# Reshaping an antibody Fv against a plasmid stabilization protein

The target was a plasmid stabilization system protein from Candidatus Gottesmanbacteria, possibly just one domain of it.

Target sequence: MFRIVLRNNAKKFLQKLSRDQYLRFSTALHKLSVDPTGGDVKKLRGDLPGAYRLRVGKWRVLFIRKDDERCIDIITIEKRGDIY

Starting Fv: VH: QVQLVQSGAEVKKPGASVKVSCKASGYTFIEYEYSWVRQAPGQGIEWMGWITDLLSRSNYAQKVQGRVTMTTDRSTSTAYMDLRSLRSDDTAVYYCARSRVIPDPDSDDLSGLNVWGQGTTVTVSS VL: DVVMTQSPLSLPVTLGQPASISCRSSQSLVNSYGTIQLNWFQQRPGQSPRRLIYKVSNRSSGVPDRFSGSGSGTDFTLKISRVEAEDVGFYYCMQSVNHPFTFGGGTKVEIK

The site was mostly helical, including target Gln15, Arg19, Asp20, Tyr22, Leu23, Ser26, Thr27, Leu29 and His30, bordered by Met1 in a loop and Arg3, Ile4 and Leu6 on a strand. Every structure and binding outcome here was computed rather than measured.

Binder residues are marked VH or VL and numbered sequentially along each chain. Each step mutated the baseline, the best design up to that point.

## Step 1: VH Val101Tyr and VL Asn98Thr

VH Val101, in CDR-H3, lay against target Tyr22, Leu23 and Ser26, its backbone hydrogen-bonded to Ser26. VL Asn98, in CDR-L3, hydrogen-bonded to the target Arg19 backbone. For this variant, predicted affinity fell sharply. No reliable pose emerged. Tyrosine may have crowded the helix, or threonine may have fallen short of Arg19.

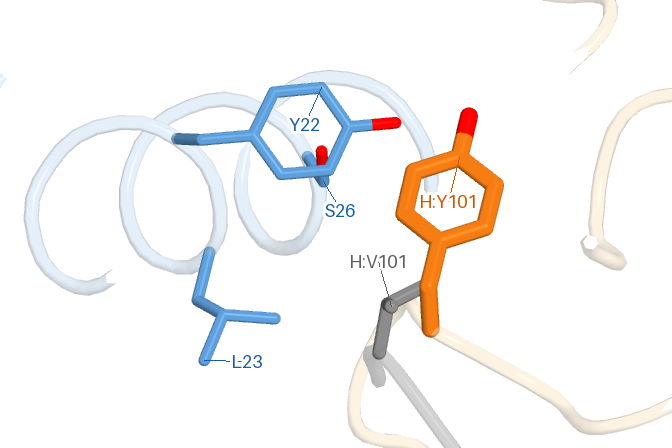
VH Val101Tyr beside target Tyr22, Leu23 and Ser26, with the old side chain gray, the new one orange and target residues blue. Here and below, any dashes link polar atoms that lie close in one sampled model; the discussion ignores those that don't recur across predictions.

## Step 2: VH Glu31Leu

VH Glu31, in CDR-H1, touched and hydrogen-bonded to target His30. Binding was modelled for the leucine variant and suffered badly. The complex could not be placed with confidence. Leucine has no polar side-chain atoms, so the loss of an acidic hydrogen-bonding group may have mattered.

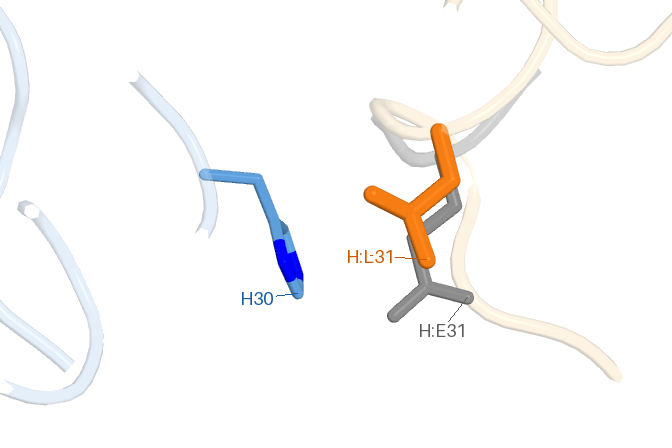
VH Glu31Leu near target His30, with the variant laid onto the earlier pose.

## Step 3: VH Leu55Ile and VL Tyr33Val

VH Leu55, in CDR-H2, nestled among target Leu14, Tyr22, Ser26 and Leu29, while VL Tyr33, in CDR-L1, only grazed target Asp20 and Arg24. The model suggested that these mutations left affinity far lower than before. The pose became uncertain. Isoleucine branches nearer the backbone and may have fitted this hydrophobic patch poorly, though the valine could also have contributed.

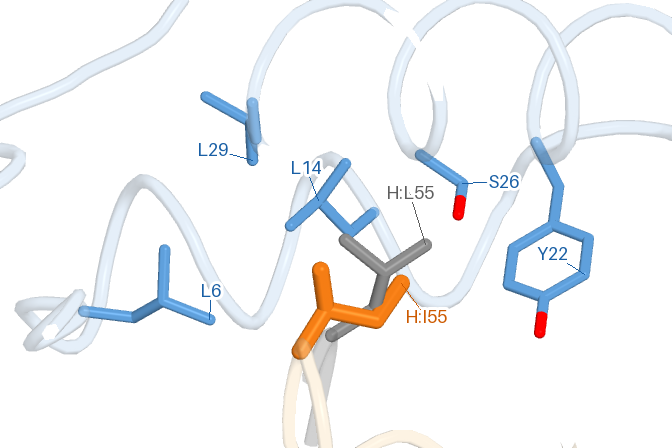
VH Leu55Ile, laid onto the earlier pose, among target Leu6, Leu14, Tyr22, Ser26 and Leu29.

## Step 4: VH Val101Leu and VH Ile102Val

VH Val101 met target Tyr22, Leu23 and Ser26, and neighboring VH Ile102 met target Ser26 and His30. Modelling suggested that, upon these mutations, the binder gained a great deal of affinity. The pair entered the baseline.

VH Leu101 kept target Tyr22 and Ser26, including the backbone hydrogen bond, while VH Val102 retained only His30. VH Arg57 reached target Leu6 and the VH Arg100 backbone bonded to target Arg19, although contacts from VH Thr52, VH Pro103 and VL His99 lapsed. Moving bulk between adjacent positions may have seated the loop better, but neither mutation was tested alone.

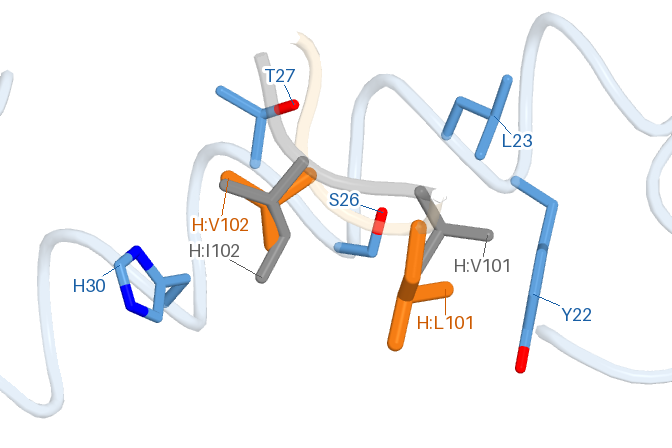
VH Val101Leu and Ile102Val beside target Tyr22, Leu23, Ser26, Thr27 and His30.

## Step 5: VH Arg100Leu and VH Gly112Trp

In CDR-H3, VH Arg100 hydrogen-bonded through its backbone to target Arg19, which VH Gly112 brushed. For this variant, predicted binding deteriorated severely. No dependable pose was found. Tryptophan in place of glycine could have crowded Arg19 or distorted the loop, and the leucine's share was unknown.

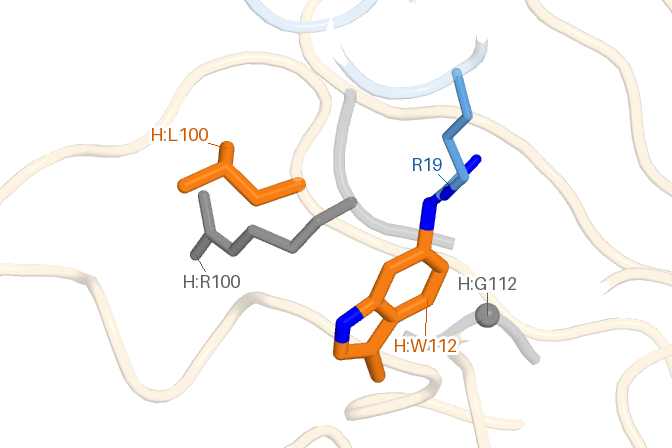
VH Arg100Leu and Gly112Trp near target Arg19.

## Step 6: VH Leu54Phe and VH Arg57Gly

In CDR-H2, VH Leu54 rested on target His30, and VH Arg57 on target Leu6 and Gln15. Predicted affinity fell relative to the baseline. VH Phe54 spread across target Ile4, Leu29 and His30, but VH Gly57 held no steady contact, and the bond from VH Arg100 to target Arg19 disappeared. The larger ring perhaps could not repay those losses.

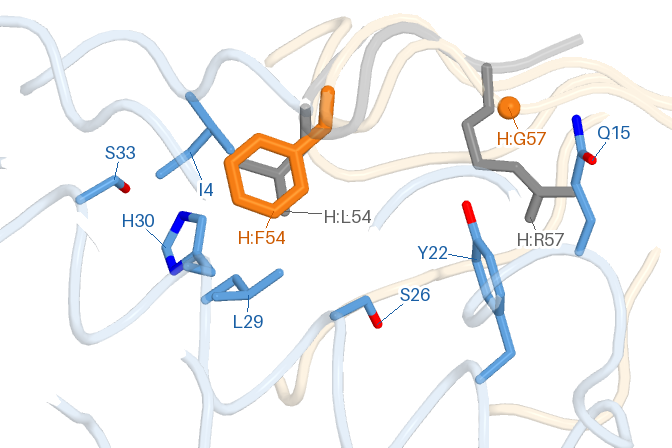
VH Leu54Phe and Arg57Gly with target Ile4, Gln15, Tyr22, Ser26, Leu29, His30 and Ser33.

## Step 7: VH Arg57Lys and VH Leu101Phe

VH Arg57 touched target Leu6 and Gln15, and VH Leu101 touched target Tyr22 and Ser26. The pair was evaluated and was predicted to hurt binding.

The pose shifted. VH Lys57 bonded to the backbone of target Gln15 and Leu17, and the VH Phe101 backbone bonded to target Tyr22 and Ser26. However, VH Ile30 left target Met1 and His30, and VH Trp50 left target Tyr22. As in step 1, an aromatic ring at VH 101 may have been too bulky, though again it was not the only change.

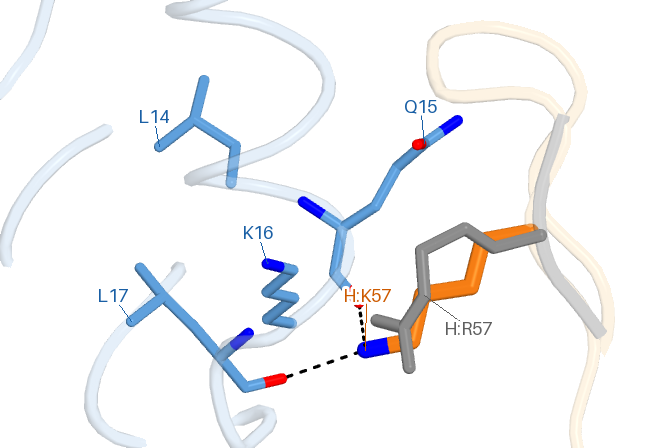
VH Arg57Lys near target Leu14, Gln15, Lys16 and Leu17, with the old binder laid onto the new pose.

## Step 8: VH Ser111Thr

VH Ser111, in CDR-H3, made only glancing contact with target Arg19. The model suggested that threonine left affinity lower than before. It had no steady target contact, and the backbone bond from VH Leu101 to target Ser26 vanished. The added methyl group may have disturbed the loop's shape.

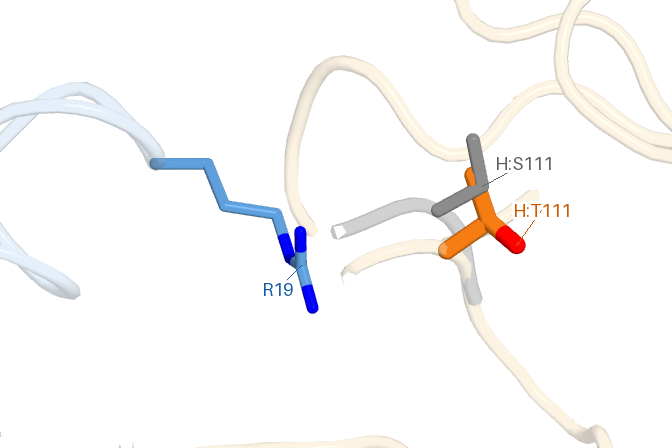
VH Ser111Thr near target Arg19.

## Step 9: VH Arg100His

VH Arg100 engaged target Arg19 through a backbone hydrogen bond. Modelling suggested that, with histidine here, the binder gained affinity, and the mutation was carried forward.

The backbone bond persisted. VH Glu31 now touched target His30, VH Arg57 bonded to target Tyr22, and VH Val102 met target Thr27. Removing a positive charge near Arg19 may have helped. Leucine had removed it too in step 5, but the accompanying tryptophan could have masked any benefit.

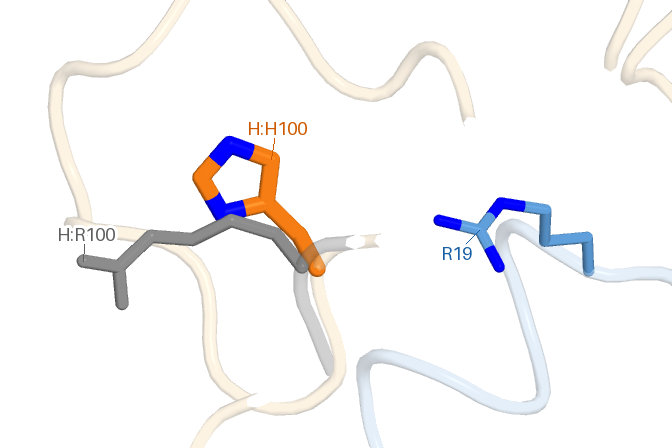
VH Arg100His near target Arg19.

## Step 10: VH Glu31Asn and VL Val97Asp

VH Glu31 lay against target His30, and VL Val97, in CDR-L3, shared a backbone-to-backbone hydrogen bond with target Arg19. For this variant, predicted binding worsened greatly. No trustworthy pose resulted. Both replacements of VH Glu31 had removed its charge, but here the aspartate might equally have unsettled CDR-L3.

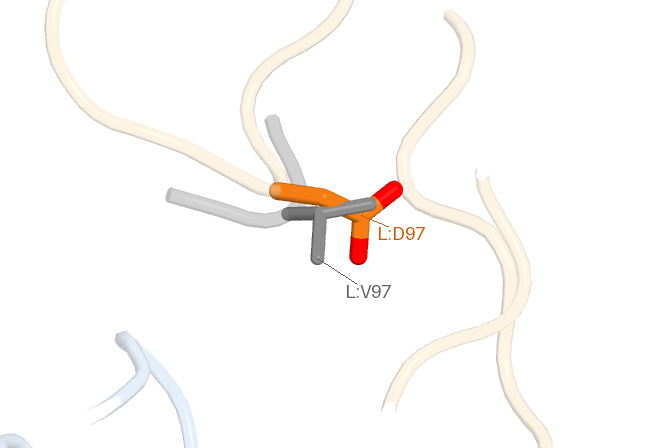
VL Val97Asp, laid onto the earlier pose, with no target residue close enough to be drawn.

## Step 11: VH Ile30Trp and VL Asn98Leu

VH Ile30, in CDR-H1, contacted target Met1. VL Asn98 touched target Ser18 and bonded to the target Arg19 backbone. Predicted affinity dropped steeply. VH Trp30 covered both Met1 and His30 of the target, while VL Leu98 kept Ser18 but lost the hydrogen bond. VH Arg57 also lost its bond to target Tyr22. Added hydrophobic surface apparently did not compensate, although the two effects could not be separated.

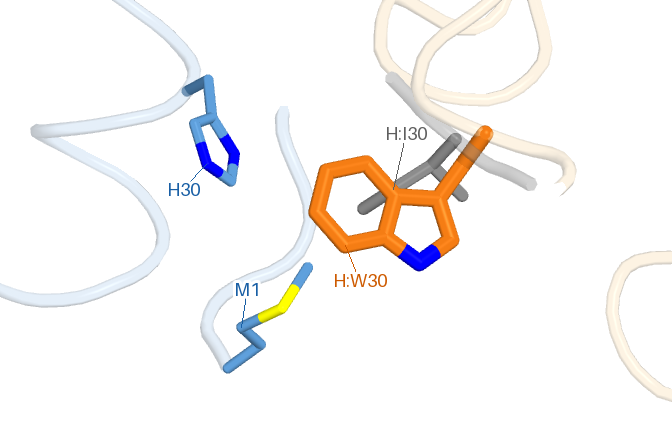
VH Ile30Trp beside target Met1 and His30.

## Step 12: VH Leu101Lys

VH Leu101 sat against target Tyr22 and Ser26, with its backbone bonded to Ser26. Lysine was evaluated here and was predicted to hurt binding badly. The model could not settle on a pose. Burying a charge against this uncharged stretch of helix was probably costly.

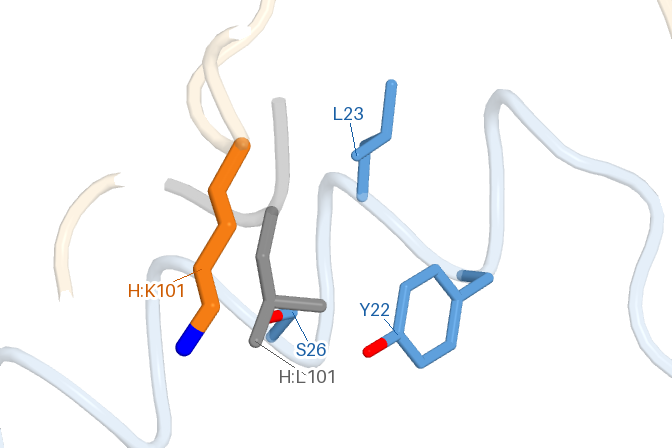
VH Leu101Lys beside target Tyr22, Leu23 and Ser26.

## Step 13: VH Arg57Gln and VL Phe101Asp

VH Arg57 touched target Leu6 and bonded to target Tyr22, while VL Phe101, in CDR-L3, leaned on target Arg19. The model suggested that these mutations left affinity higher than before. Both joined the baseline.

VL Asp101 formed a salt bridge with target Arg19. VH Gln57 kept the arginine's contacts, lay against target Tyr22 and bonded to the target Lys11 backbone. Meanwhile, VH His100 and VH Leu110 lost their backbone bonds to Arg19. Both mutations made the binder less positive, which plausibly suited this basic target, but neither could be credited alone. VH Glu31 also left target His30, so that contact did not readily explain step 2.

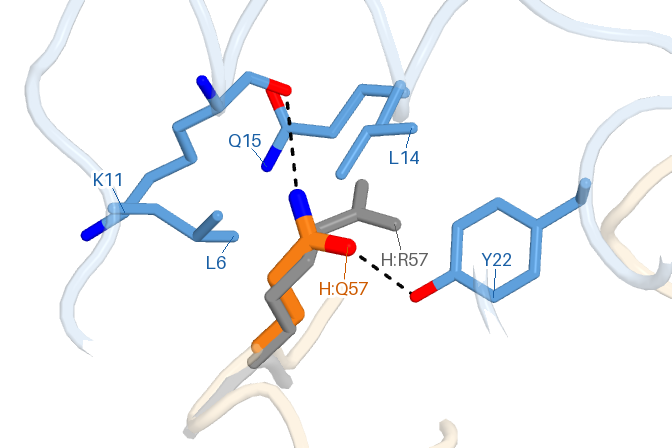
VH Arg57Gln with target Leu6, Lys11, Leu14, Gln15 and Tyr22.

## Step 14: VH Glu33Tyr

VH Glu33, in CDR-H1, formed a salt bridge with target Arg19 in this baseline. Modelling suggested that, upon mutation to tyrosine, the binder lost much of its affinity. No convincing pose remained. Tyrosine removed a countercharge for Arg19 and added bulk, and either could have been responsible.

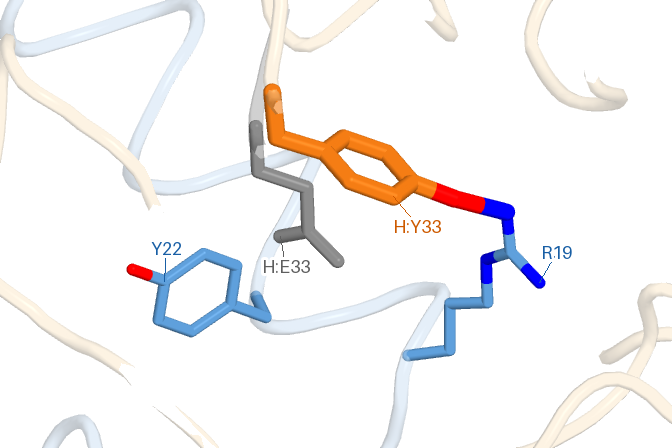
VH Glu33Tyr near target Arg19 and Tyr22.

## Step 15: VH Thr52Glu

VH Thr52, in CDR-H2, only skimmed target Tyr22. For the glutamate variant, predicted binding improved, and it became the baseline. VH Glu52 hydrogen-bonded to target Tyr22, while VH Gln57 gave up its own bond there. VH Leu54 also gained target Ser26, and VH Pro103 gained target Leu23. The longer side chain likely offered the tyrosine hydroxyl a better acceptor.

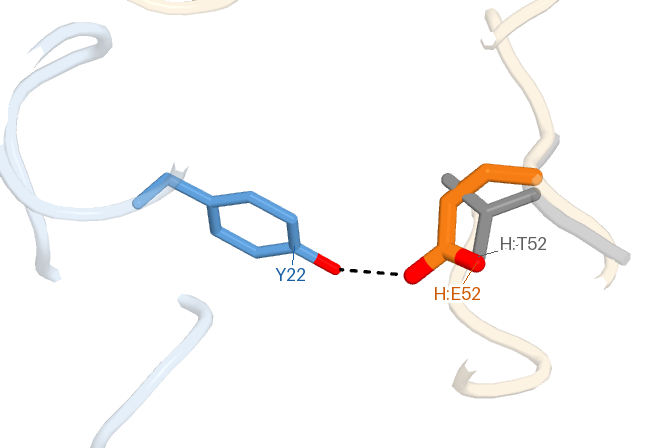
VH Thr52Glu beside target Tyr22.

## Step 16: VL Tyr33Leu

VL Tyr33 rested against target Asp20. With leucine, predicted affinity stayed about level, and the baseline kept tyrosine. Leucine made the same contact, suggesting that the aromatic ring was dispensable. This cast more suspicion on VH Leu55Ile in step 3, although valine here was never tested alone.

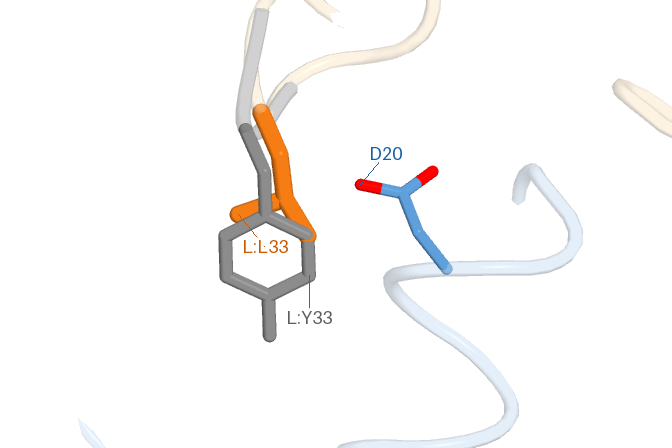
VL Tyr33Leu beside target Asp20.

## Step 17: VH Pro103Trp

VH Pro103, in CDR-H3, touched target Leu23. Tryptophan was evaluated and was predicted to weaken binding greatly. The binder adopted a different pose, with VH Trp103 against target Ile4, Leu6, Ser26 and Leu29 and hydrogen-bonded to Tyr22 and the Ile4 backbone. It probably displaced CDR-H2 from that patch, so one well-connected residue came at the expense of the wider fit.

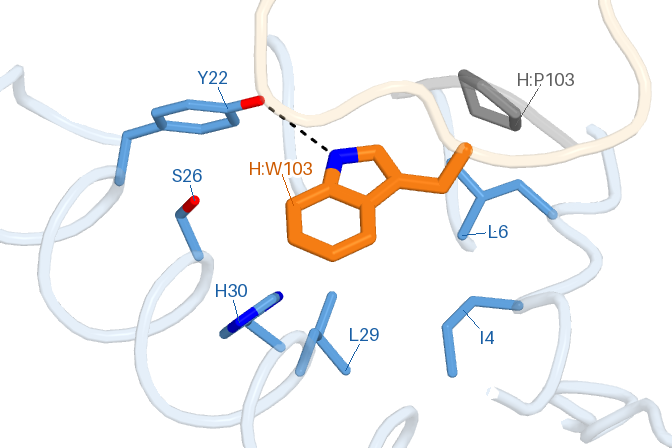
VH Pro103Trp with target Ile4, Leu6, Tyr22, Ser26, Leu29 and His30, with the old binder laid onto the new pose.

## The resulting design

The best design came from step 15 and carried VH Thr52Glu, Arg57Gln, Arg100His, Val101Leu and Ile102Val, plus VL Phe101Asp. Its interface was modelled with confidence, and its predicted binding was far better than at the start.

Final Fv: VH: QVQLVQSGAEVKKPGASVKVSCKASGYTFIEYEYSWVRQAPGQGIEWMGWIEDLLSQSNYAQKVQGRVTMTTDRSTSTAYMDLRSLRSDDTAVYYCARSHLVPDPDSDDLSGLNVWGQGTTVTVSS VL: DVVMTQSPLSLPVTLGQPASISCRSSQSLVNSYGTIQLNWFQQRPGQSPRRLIYKVSNRSSGVPDRFSGSGSGTDFTLKISRVEAEDVGFYYCMQSVNHPDTFGGGTKVEIK

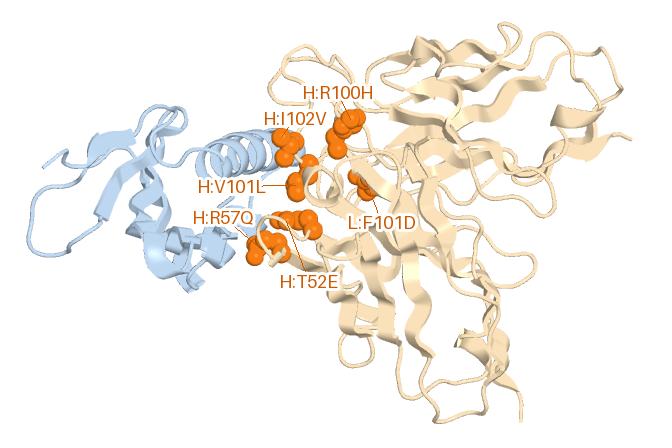
The final complex, with the target pale blue, the binder pale orange and side chains that differ from the start as orange spheres.

## What this target wants from a binder

Around target Arg19, the predictions favored acidic partners, VH Glu33 and VL Asp101, and histidine over arginine at VH 100. Target Tyr22 was best served by a hydrogen-bond acceptor, VH Glu52, with VH Trp50 and VH Gln57 alongside. VL Ser32 supplied hydrogen bonds to target Asp20 and Gln21.

Along the helix from target Tyr22 to His30, the predictions favored moderately sized aliphatic residues: VH Leu54, Leu55, Leu101, Val102 and Pro103. They also favored keeping VH Glu31 and VH Ser111, despite their sparse contacts, whereas VL 33 tolerated leucine.

The changes to avoid were lysine at VH 101, loss of the acid at VH 33, and new aromatic bulk. Every variant that introduced phenylalanine, tyrosine or tryptophan was predicted to bind worse, although most also carried a second mutation.